# Editing a minibinder against a DUF5071 domain-containing protein

A tryptophan in a loop near the N-terminus is the landmark of the site examined here, on a DUF5071 domain-containing protein from Eubacteriales. The site also takes in a helix bearing lysine, phenylalanine and histidine, a second loop containing an asparagine, and a patch of nonpolar helical residues.

Target sequence: MVNIKELIRDLDWSKPEEVQKKAIEKLQEIEELDLVYLVQLSELNHKFCWHNAAIVLKSIGYPRIKPIIPYLMEWFQDVNWPGVNTIREILKSMDSNELMPYIEEAAKRVLSENDDLWAFGLILLLRDIGVEDFNDGHIFEELYKLSGMDRG

Starting minibinder, 82 residues: MDYKVLKKSAFEIEIRPKKDGFKNRINILIKKEGDKYKVLMSGNMKEVEMTLSEEELIKFIEERIEELKKYSDELEIKVRSV

Predicted structure:
Amino acid sequence: MVNIKELIRDLDWSKPEEVQKKAIEKLQEIEELDLVYLVQLSELNHKFCWHNAAIVLKSIGYPRIKPIIPYLMEWFQDVNWPGVNTIREILKSMDSNELMPYIEEAAKRVLSENDDLWAFGLILLLRDIGVEDFNDGHIFEELYKLSGMDRG
Amino acid sequence: MDYKVLKKSAFEIEIRPKKDGFKNRINILIKKEGDKYKVLMSGNMKEVEMTLSEEELIKFIEERIEELKKYSDELEIKVRSV
């Protein structure tokens, strides 16, 4: 009998490689309600798991992972975290029109928390998808300012 | 840095500049496999895996510390075992 929580724990990069591979493979069939275990909010998904958790999410892909995309915005709180580049690849493959509402919602939270590193991460994501102007987005103008990144 | 942590089977090192607004940080996950160490580094917009001897690992860590010291007067180095 497969225990979903044990599979998540087996994503731990410090475990034997065969254990990791088996967990990645079995998690392809993860149910929608359990997707939340693959995001950083889950206590089971600690930093040693993030590299492999991101690989699972990429393999599952959009649109199956749609319910947890808001949580993926939180992975950009530090663009140096394990797995973040894999998350960037996932999101870059989405239709920009579908992705933008999630980014805008995250940006509001970033501004309310005054989190400059997270702002930097969201700007990198915007650049990944080719959004180079703030049409107006008073929010995007403030996000760029907070990020410390040059516009030019 | 105190390298007593190298005796653990798995551990992480996080190197963070204490300078506000500085975005480069380094996360290093390490596990011991025999007389060598497997290393997963994420930082500088990269994620790199390598296998290093103990001497190579110490040198690698020291080089990452020196790299960040060029840009920040103070670093916070956190070491955690699994």

In the starting model, binder residues L29, K31, K38 and L40 gathered around that tryptophan, the target's W13. The binder's first strand paired E12 and E14 with target K47, while its loops reached toward target N80, L117, F120 and L124.

All structures and binding outcomes described here were predicted by computer, and none was measured. Each candidate carried a single edit and was compared with the current lead, the best design up to that point.

## F11D

The first candidate placed aspartate in the binder's first strand, where F11 had only grazed target F48. The calculation strongly disfavored the edit, and the starting design remained the current lead. No reliable bound arrangement emerged. So slight a contact could hardly explain the loss, which suggested that the ring supported the binder's own structure.

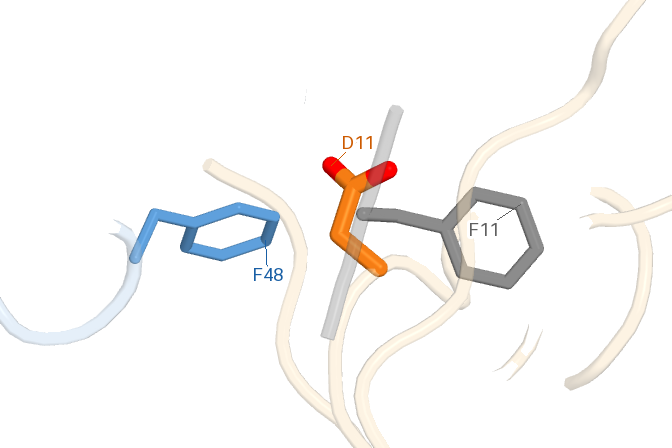
The F11D edit beside target F48, with the old side chain in gray, the new one in orange and the target in blue. In every panel, a dashed line is a polar contact in that particular model; the text counts only contacts that most of the models share.

## R25S

Binder loop residue R25, which formed a salt bridge with target D78 and lay against N80 and L117, was shortened to serine. This candidate came out ahead in the prediction and became the current lead.

S25 gave up the arginine's contacts and made a backbone hydrogen bond to target N80. Elsewhere, binder N27 settled against target P82, while binder S42 lost its bond to the N80 backbone and M45 its packing with target V79. A small polar residue may have fitted this target loop well enough to outweigh the lost charge pair.

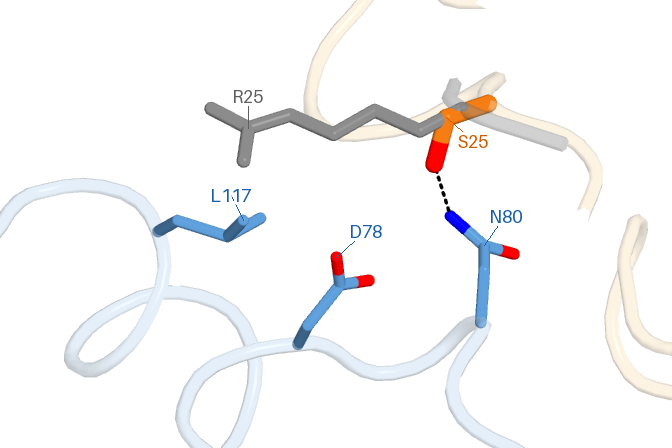
The R25S edit with target D78, N80 and L117.

## F11D alongside S25

Aspartate was again substituted for binder F11, now in the design carrying R25S, where the ring still just brushed target F48. The edit was predicted to destabilize the complex severely and was dropped. Once more the binder could not be placed with confidence, so the serine had evidently not compensated for whatever the ring provided.

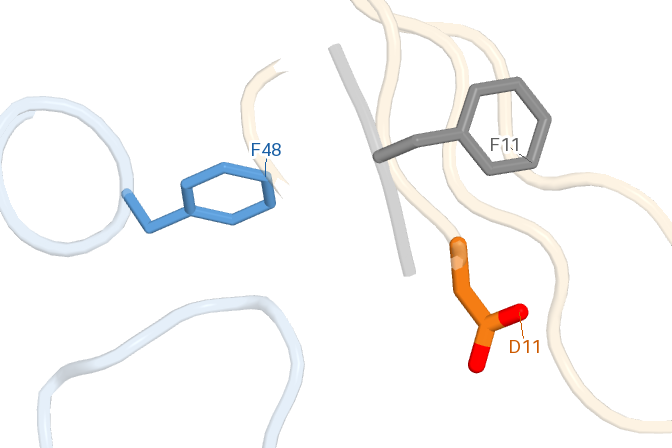
The F11D variant laid onto the earlier design's pose, with target F48.

## L40H

In the binder's third strand, L40 rested against target W13 and H51. A candidate with histidine here fell far behind in the prediction. H40 touched the same residues, and binder F22 and S42 even gained hydrogen bonds to target N80. The contacts alone did not account for the result, but a flat, polar ring was probably a poor substitute for leucine's nonpolar surface.

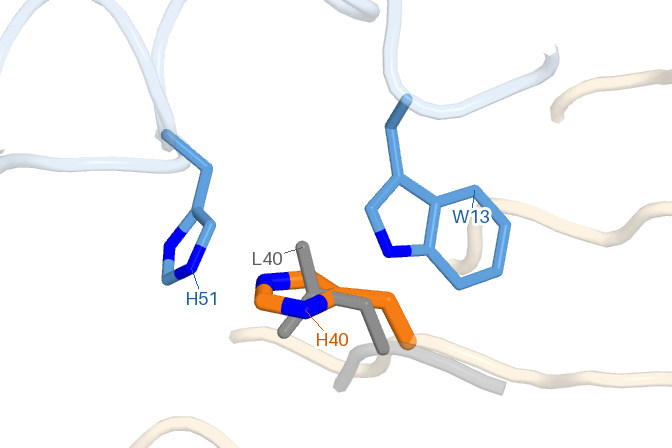
The L40H edit with target W13 and H51.

## K23R

Arginine replaced binder loop residue K23, which lay across target L117 and F120, hydrogen-bonded to the backbone of S147 and used its own backbone to bond to N80. The candidate underperformed in silico. R23 kept the packing and the S147 bond and formed a salt bridge with target D116, but lost the bond to N80. The bulkier group may have drawn the loop out of position.

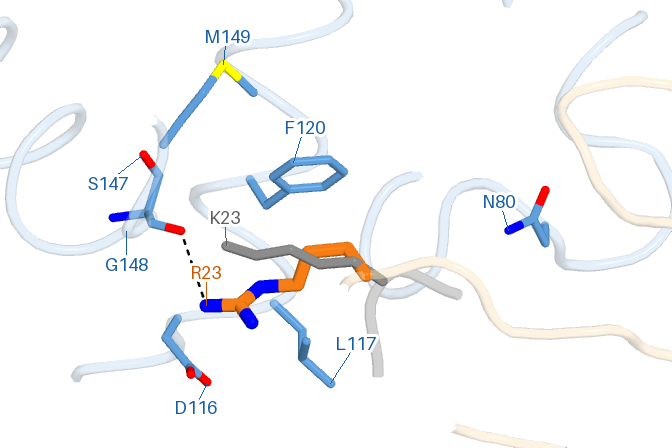
The K23R edit among target N80, D116, L117, F120, S147, G148 and M149.

## E12K

This edit reversed the charge of E12, in the binder's first strand, which formed a salt bridge with target K47 and packed against both K47 and F48. The reversal was expected to hurt binding and was not kept.

K12 still touched F48 but put a positive charge close to K47. Contacts shifted elsewhere too: binder N27 lost its hold on target K47 and P82, while binder M45 gained contacts with target F76 and V79. Repulsion in place of attraction was the likeliest cause of the decline.

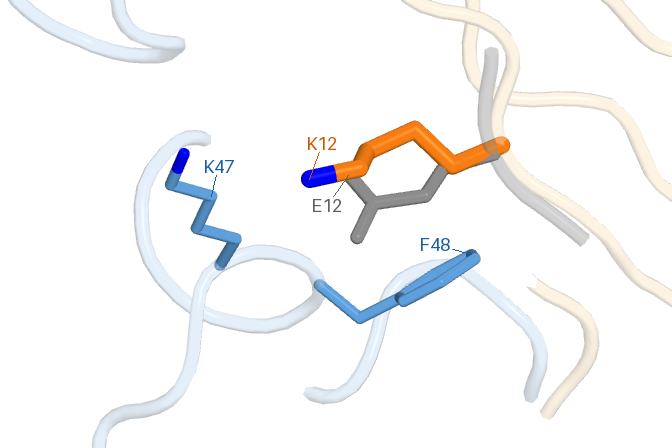
The E12K edit with target K47 and F48.

## L40E

Binder L40, the leucine lying against target W13 and H51, was next changed to glutamate. The calculation disfavored this heavily and yielded no dependable structure of the complex. Taken with the histidine result, this suggested a need for a nonpolar side chain, since stripping water from a carboxylate is costly without a suitable partner.

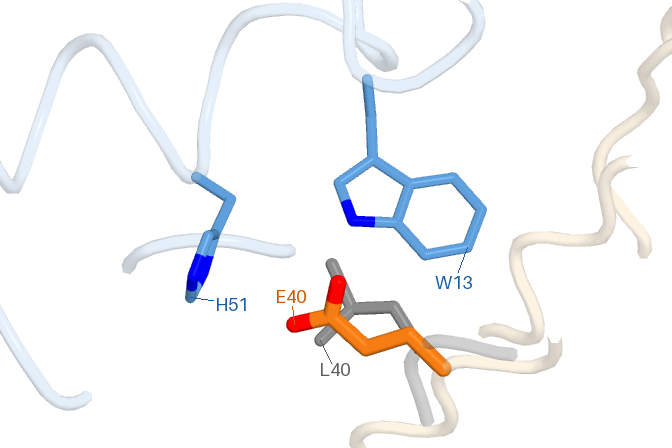
The L40E edit with target W13 and H51.

## K31E

In the binder's second strand, K31 lay along target W13 and S14 and hydrogen-bonded to the backbones of W13 and K15. With glutamate in its place, the candidate underperformed in silico by a wide margin. E31 retained only the contact with S14. Binder S25 also lost its bond to target N80, although S42 gained one. The probable reason was that lysine can donate hydrogen bonds to backbone carbonyls and lay its long chain on an aromatic ring, whereas glutamate is shorter and lacks the donor group.

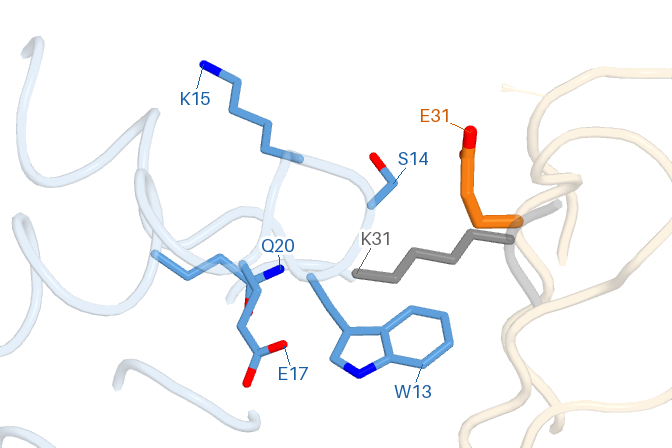
The K31E edit with target W13, S14, K15, E17 and Q20.

## F22H

Histidine was introduced at binder loop residue F22, which made only glancing contact with target N80 and L117. The edit was predicted to destabilize the complex and was discarded. H22 packed against target L117 and F120, but the neighboring binder K23 lost its backbone bond to N80. As with K23R, the new contacts may not have repaid the loss of that bond.

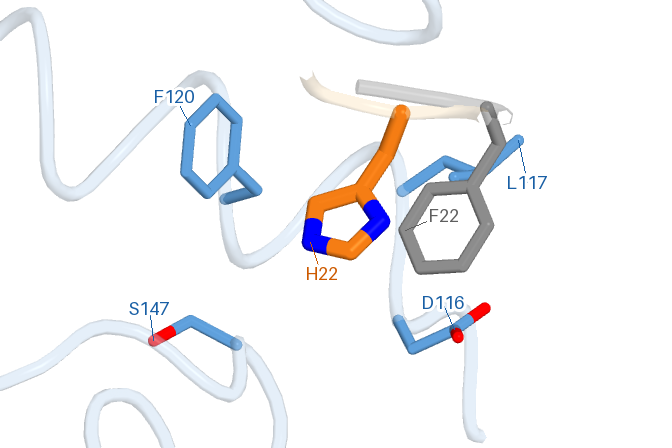
The F22H edit with target D116, L117, F120 and S147.

## L29K

L29, in the binder's second strand, touched both target W13 and F48 before it was exchanged for lysine. This candidate came out far behind the current lead in the prediction. Its placement was too uncertain for new contacts to be read. A charged amine was presumably ill suited to this aromatic patch, particularly with target K47 nearby.

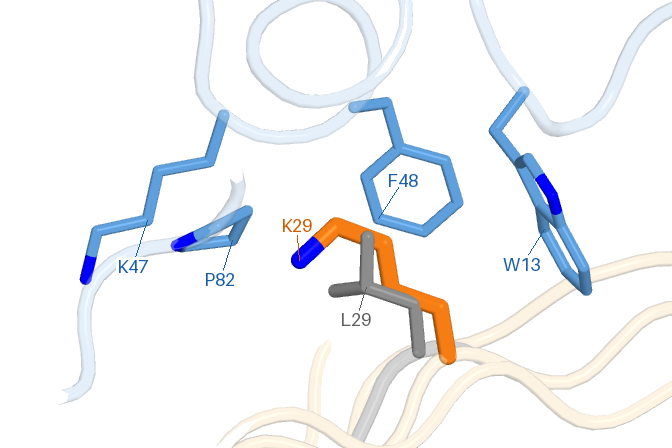
The L29K edit with target W13, K47, F48 and P82.

## G43Q

Glutamine added a side chain at G43, a residue of the binder's third strand that scarcely met target N80. The edit was strongly favored by the calculation, and the design carrying both R25S and G43Q became the current lead.

Q43 itself only skimmed target V79 and N80, and the gains lay around it. Binder N44 formed a backbone-to-backbone hydrogen bond with target V79, and binder S25 packed against N80. Binder M45 reached target F76 while giving up its backbone bond to N85. Replacing a flexible glycine may have steadied the strand and adjoining loop in a shape that matched the target.

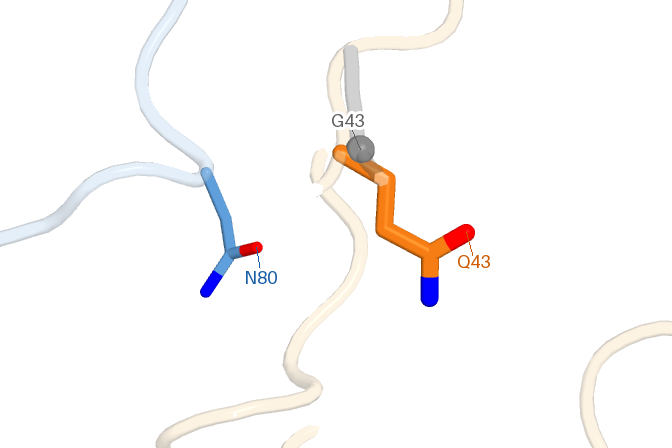
The G43Q edit beside target N80.

## S25V

Binder S25, which now both packed against target N80 and bonded to it through the backbone, was changed to valine. The candidate trailed in the prediction, so serine stayed. V25 preserved both interactions, and binder R16 and K23 gained salt bridges with target D78 and D116, respectively, but binder N27 slipped off target P82. The contacts gave no clear explanation, though a branched, nonpolar residue may have suited this polar spot less well.

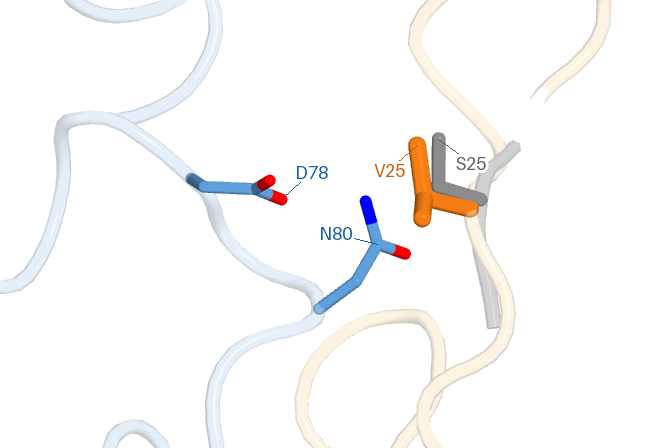
The S25V edit with target D78 and N80.

## M45E

In the current lead, binder loop residue M45 nestled among target F76, V79, R88 and L124, with backbone hydrogen bonds to V79 and R88. Changing it to glutamate was expected to hurt binding greatly. E45 formed a salt bridge with R88 but no longer packed against F76 or V79, and binder N44 lost its bond to V79. A charge pair apparently could not make up for vacating a largely nonpolar pocket.

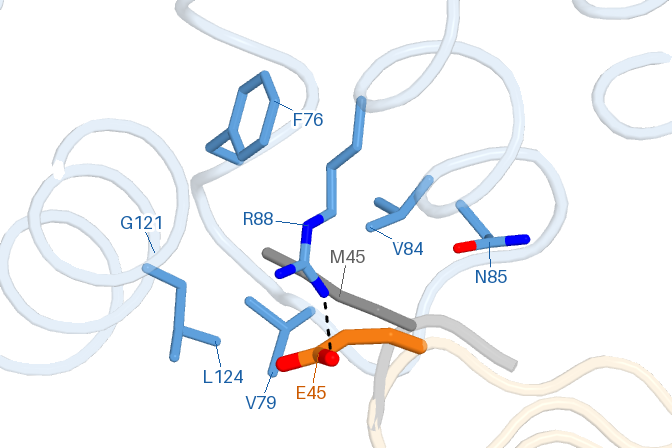
The M45E edit among target F76, V79, V84, N85, R88, G121 and L124.

## E12D

Aspartate shortened binder E12, which paired with target K47 and touched F48, without altering its charge. The prediction was essentially unchanged, and the current lead kept its glutamate. D12 maintained the salt bridge and the packing. Among other shifts, binder S42 bonded to the backbones of target N80 and W81, and binder M45 lost its bond to target R88. Set beside E12K, the result implied that charge mattered more than length.

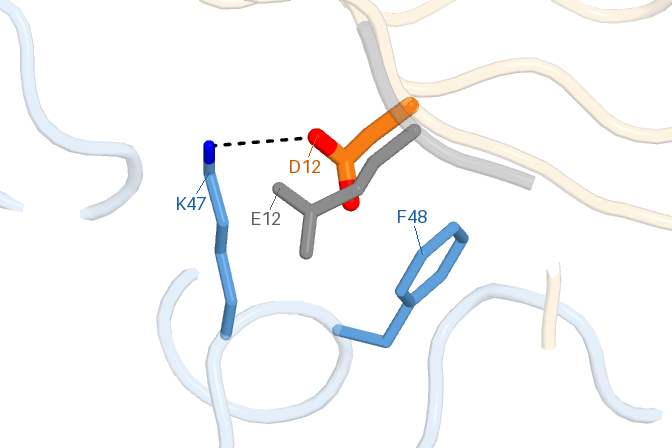
The E12D edit with target K47 and F48.

## M45Y

Tyrosine took the place of binder M45 in the pocket formed by target F76, V79, R88 and L124. The calculation disfavored the edit, and methionine was retained. Y45 touched all of these residues and also target V84 and N85, but the backbone bond to R88 disappeared, as did the bond from binder S25 to target N80. The rigid ring probably fitted less comfortably than flexible methionine, despite its wider reach.

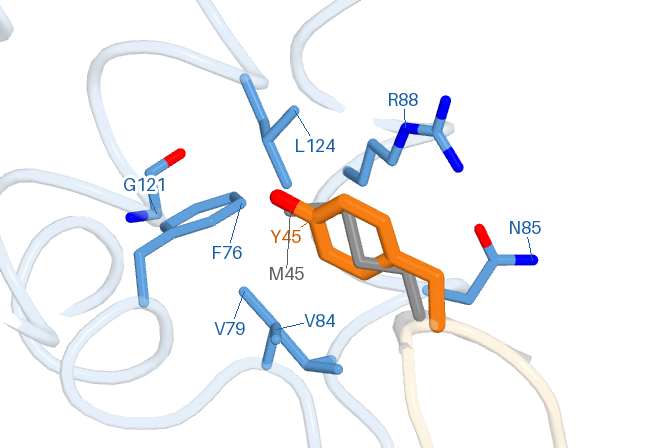
The M45Y edit among target F76, V79, V84, N85, R88, G121 and L124.

## F11L

Binder F11, still at the fringe of target F48, was replaced by leucine. This candidate underperformed in silico and was set aside. L11 made equally little contact. Binder A10 and E47 gained packing with target F48 and P82, respectively, but binder E14 lost its salt bridge to target K47 and M45 its bond to target R88. The penalty was milder than with aspartate, suggesting that both nonpolar character and the ring's shape helped to position the strand.

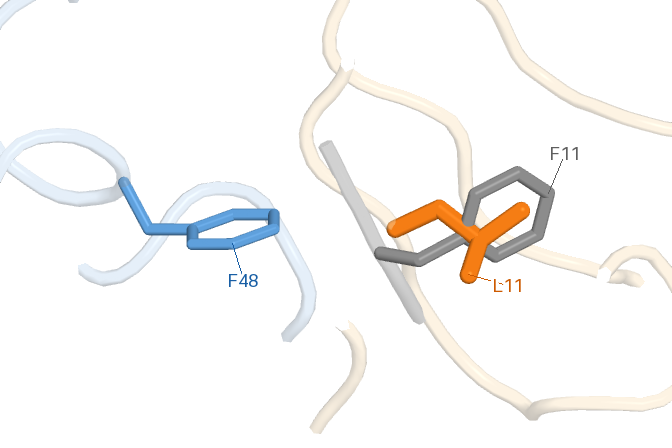
The F11L edit beside target F48.

## K46E

In the binder's fourth strand, K46 made only marginal contact with target N85. Reversing its charge with glutamate left the candidate about level in the prediction, and the edit was not carried forward. E46 was just as peripheral and no other contacts changed, as would be expected of a side chain facing mostly solvent.

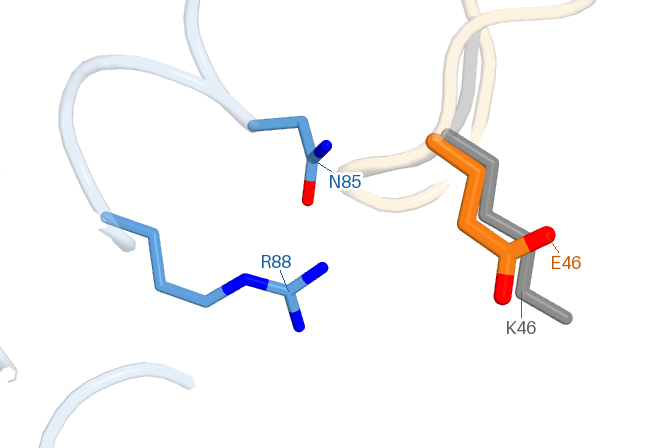
The K46E edit with target N85 and R88.

## N44T

Threonine replaced binder loop residue N44, whose backbone hydrogen-bonded to target V79 and N80. The edit was expected neither to help nor to hurt, and the current lead stood. T44 kept only the N80 bond, and the salt bridge from binder E14 to target K47 and the bond from binder M45 to target R88 were also lost. Gains may have offset these losses, as binder K23 paired with target D116 and binder S25 added a hydrogen bond to N80.

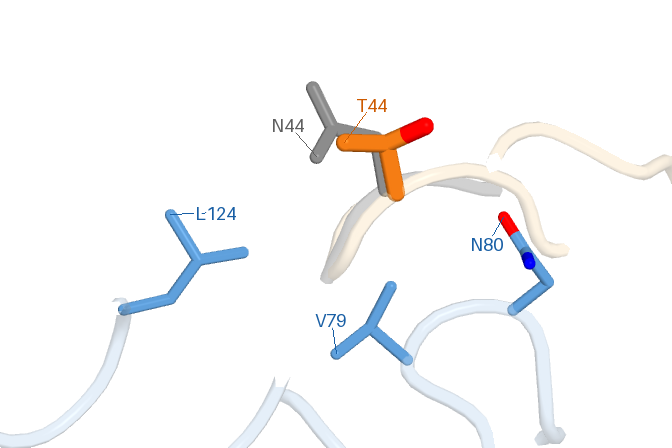
The N44T edit with target V79, N80 and L124.

## The design carrying R25S and G43Q

The best design overall combined R25S and G43Q. It came out far ahead of the starting design in the prediction, and its interface was modelled with confidence.

Final sequence: MDYKVLKKSAFEIEIRPKKDGFKNSINILIKKEGDKYKVLMSQNMKEVEMTLSEEELIKFIEERIEELKKYSDELEIKVRSV

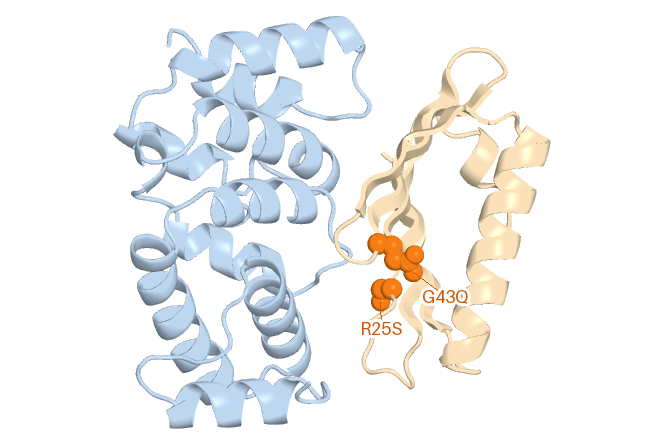
The whole final complex, with the target in pale blue, the binder in pale orange and the side chains changed by R25S and G43Q as orange spheres.

## What the target asked of a binder

Around target W13, F48 and H51, the predictions favored nonpolar leucines at binder positions 29 and 40, together with a lysine at 31 that could lie along the tryptophan and bond to its backbone. Opposite target K47 they favored an acidic residue of either length at binder position 12. The pocket lined by target F76, V79 and L124 was best served by a flexible, nonpolar methionine at binder position 45.

Along the target's V79 and N80, the calculation appeared to reward a close backbone fit, obtained in the binder with a small polar serine at 25, glutamine rather than glycine at 43, and lysine at 23. Phenylalanine was preferred at binder positions 11 and 22 despite little direct contact, whereas positions 44 and 46 tolerated the edits tried.

The predictions argued against polar or charged replacements at binder positions 11, 29, 40 and 45, charge reversal at 12 or 31, and extra bulk at 23, 25 or 45. New salt bridges and broader contact did not improve predicted binding when they came at the expense of existing nonpolar packing or backbone hydrogen bonds.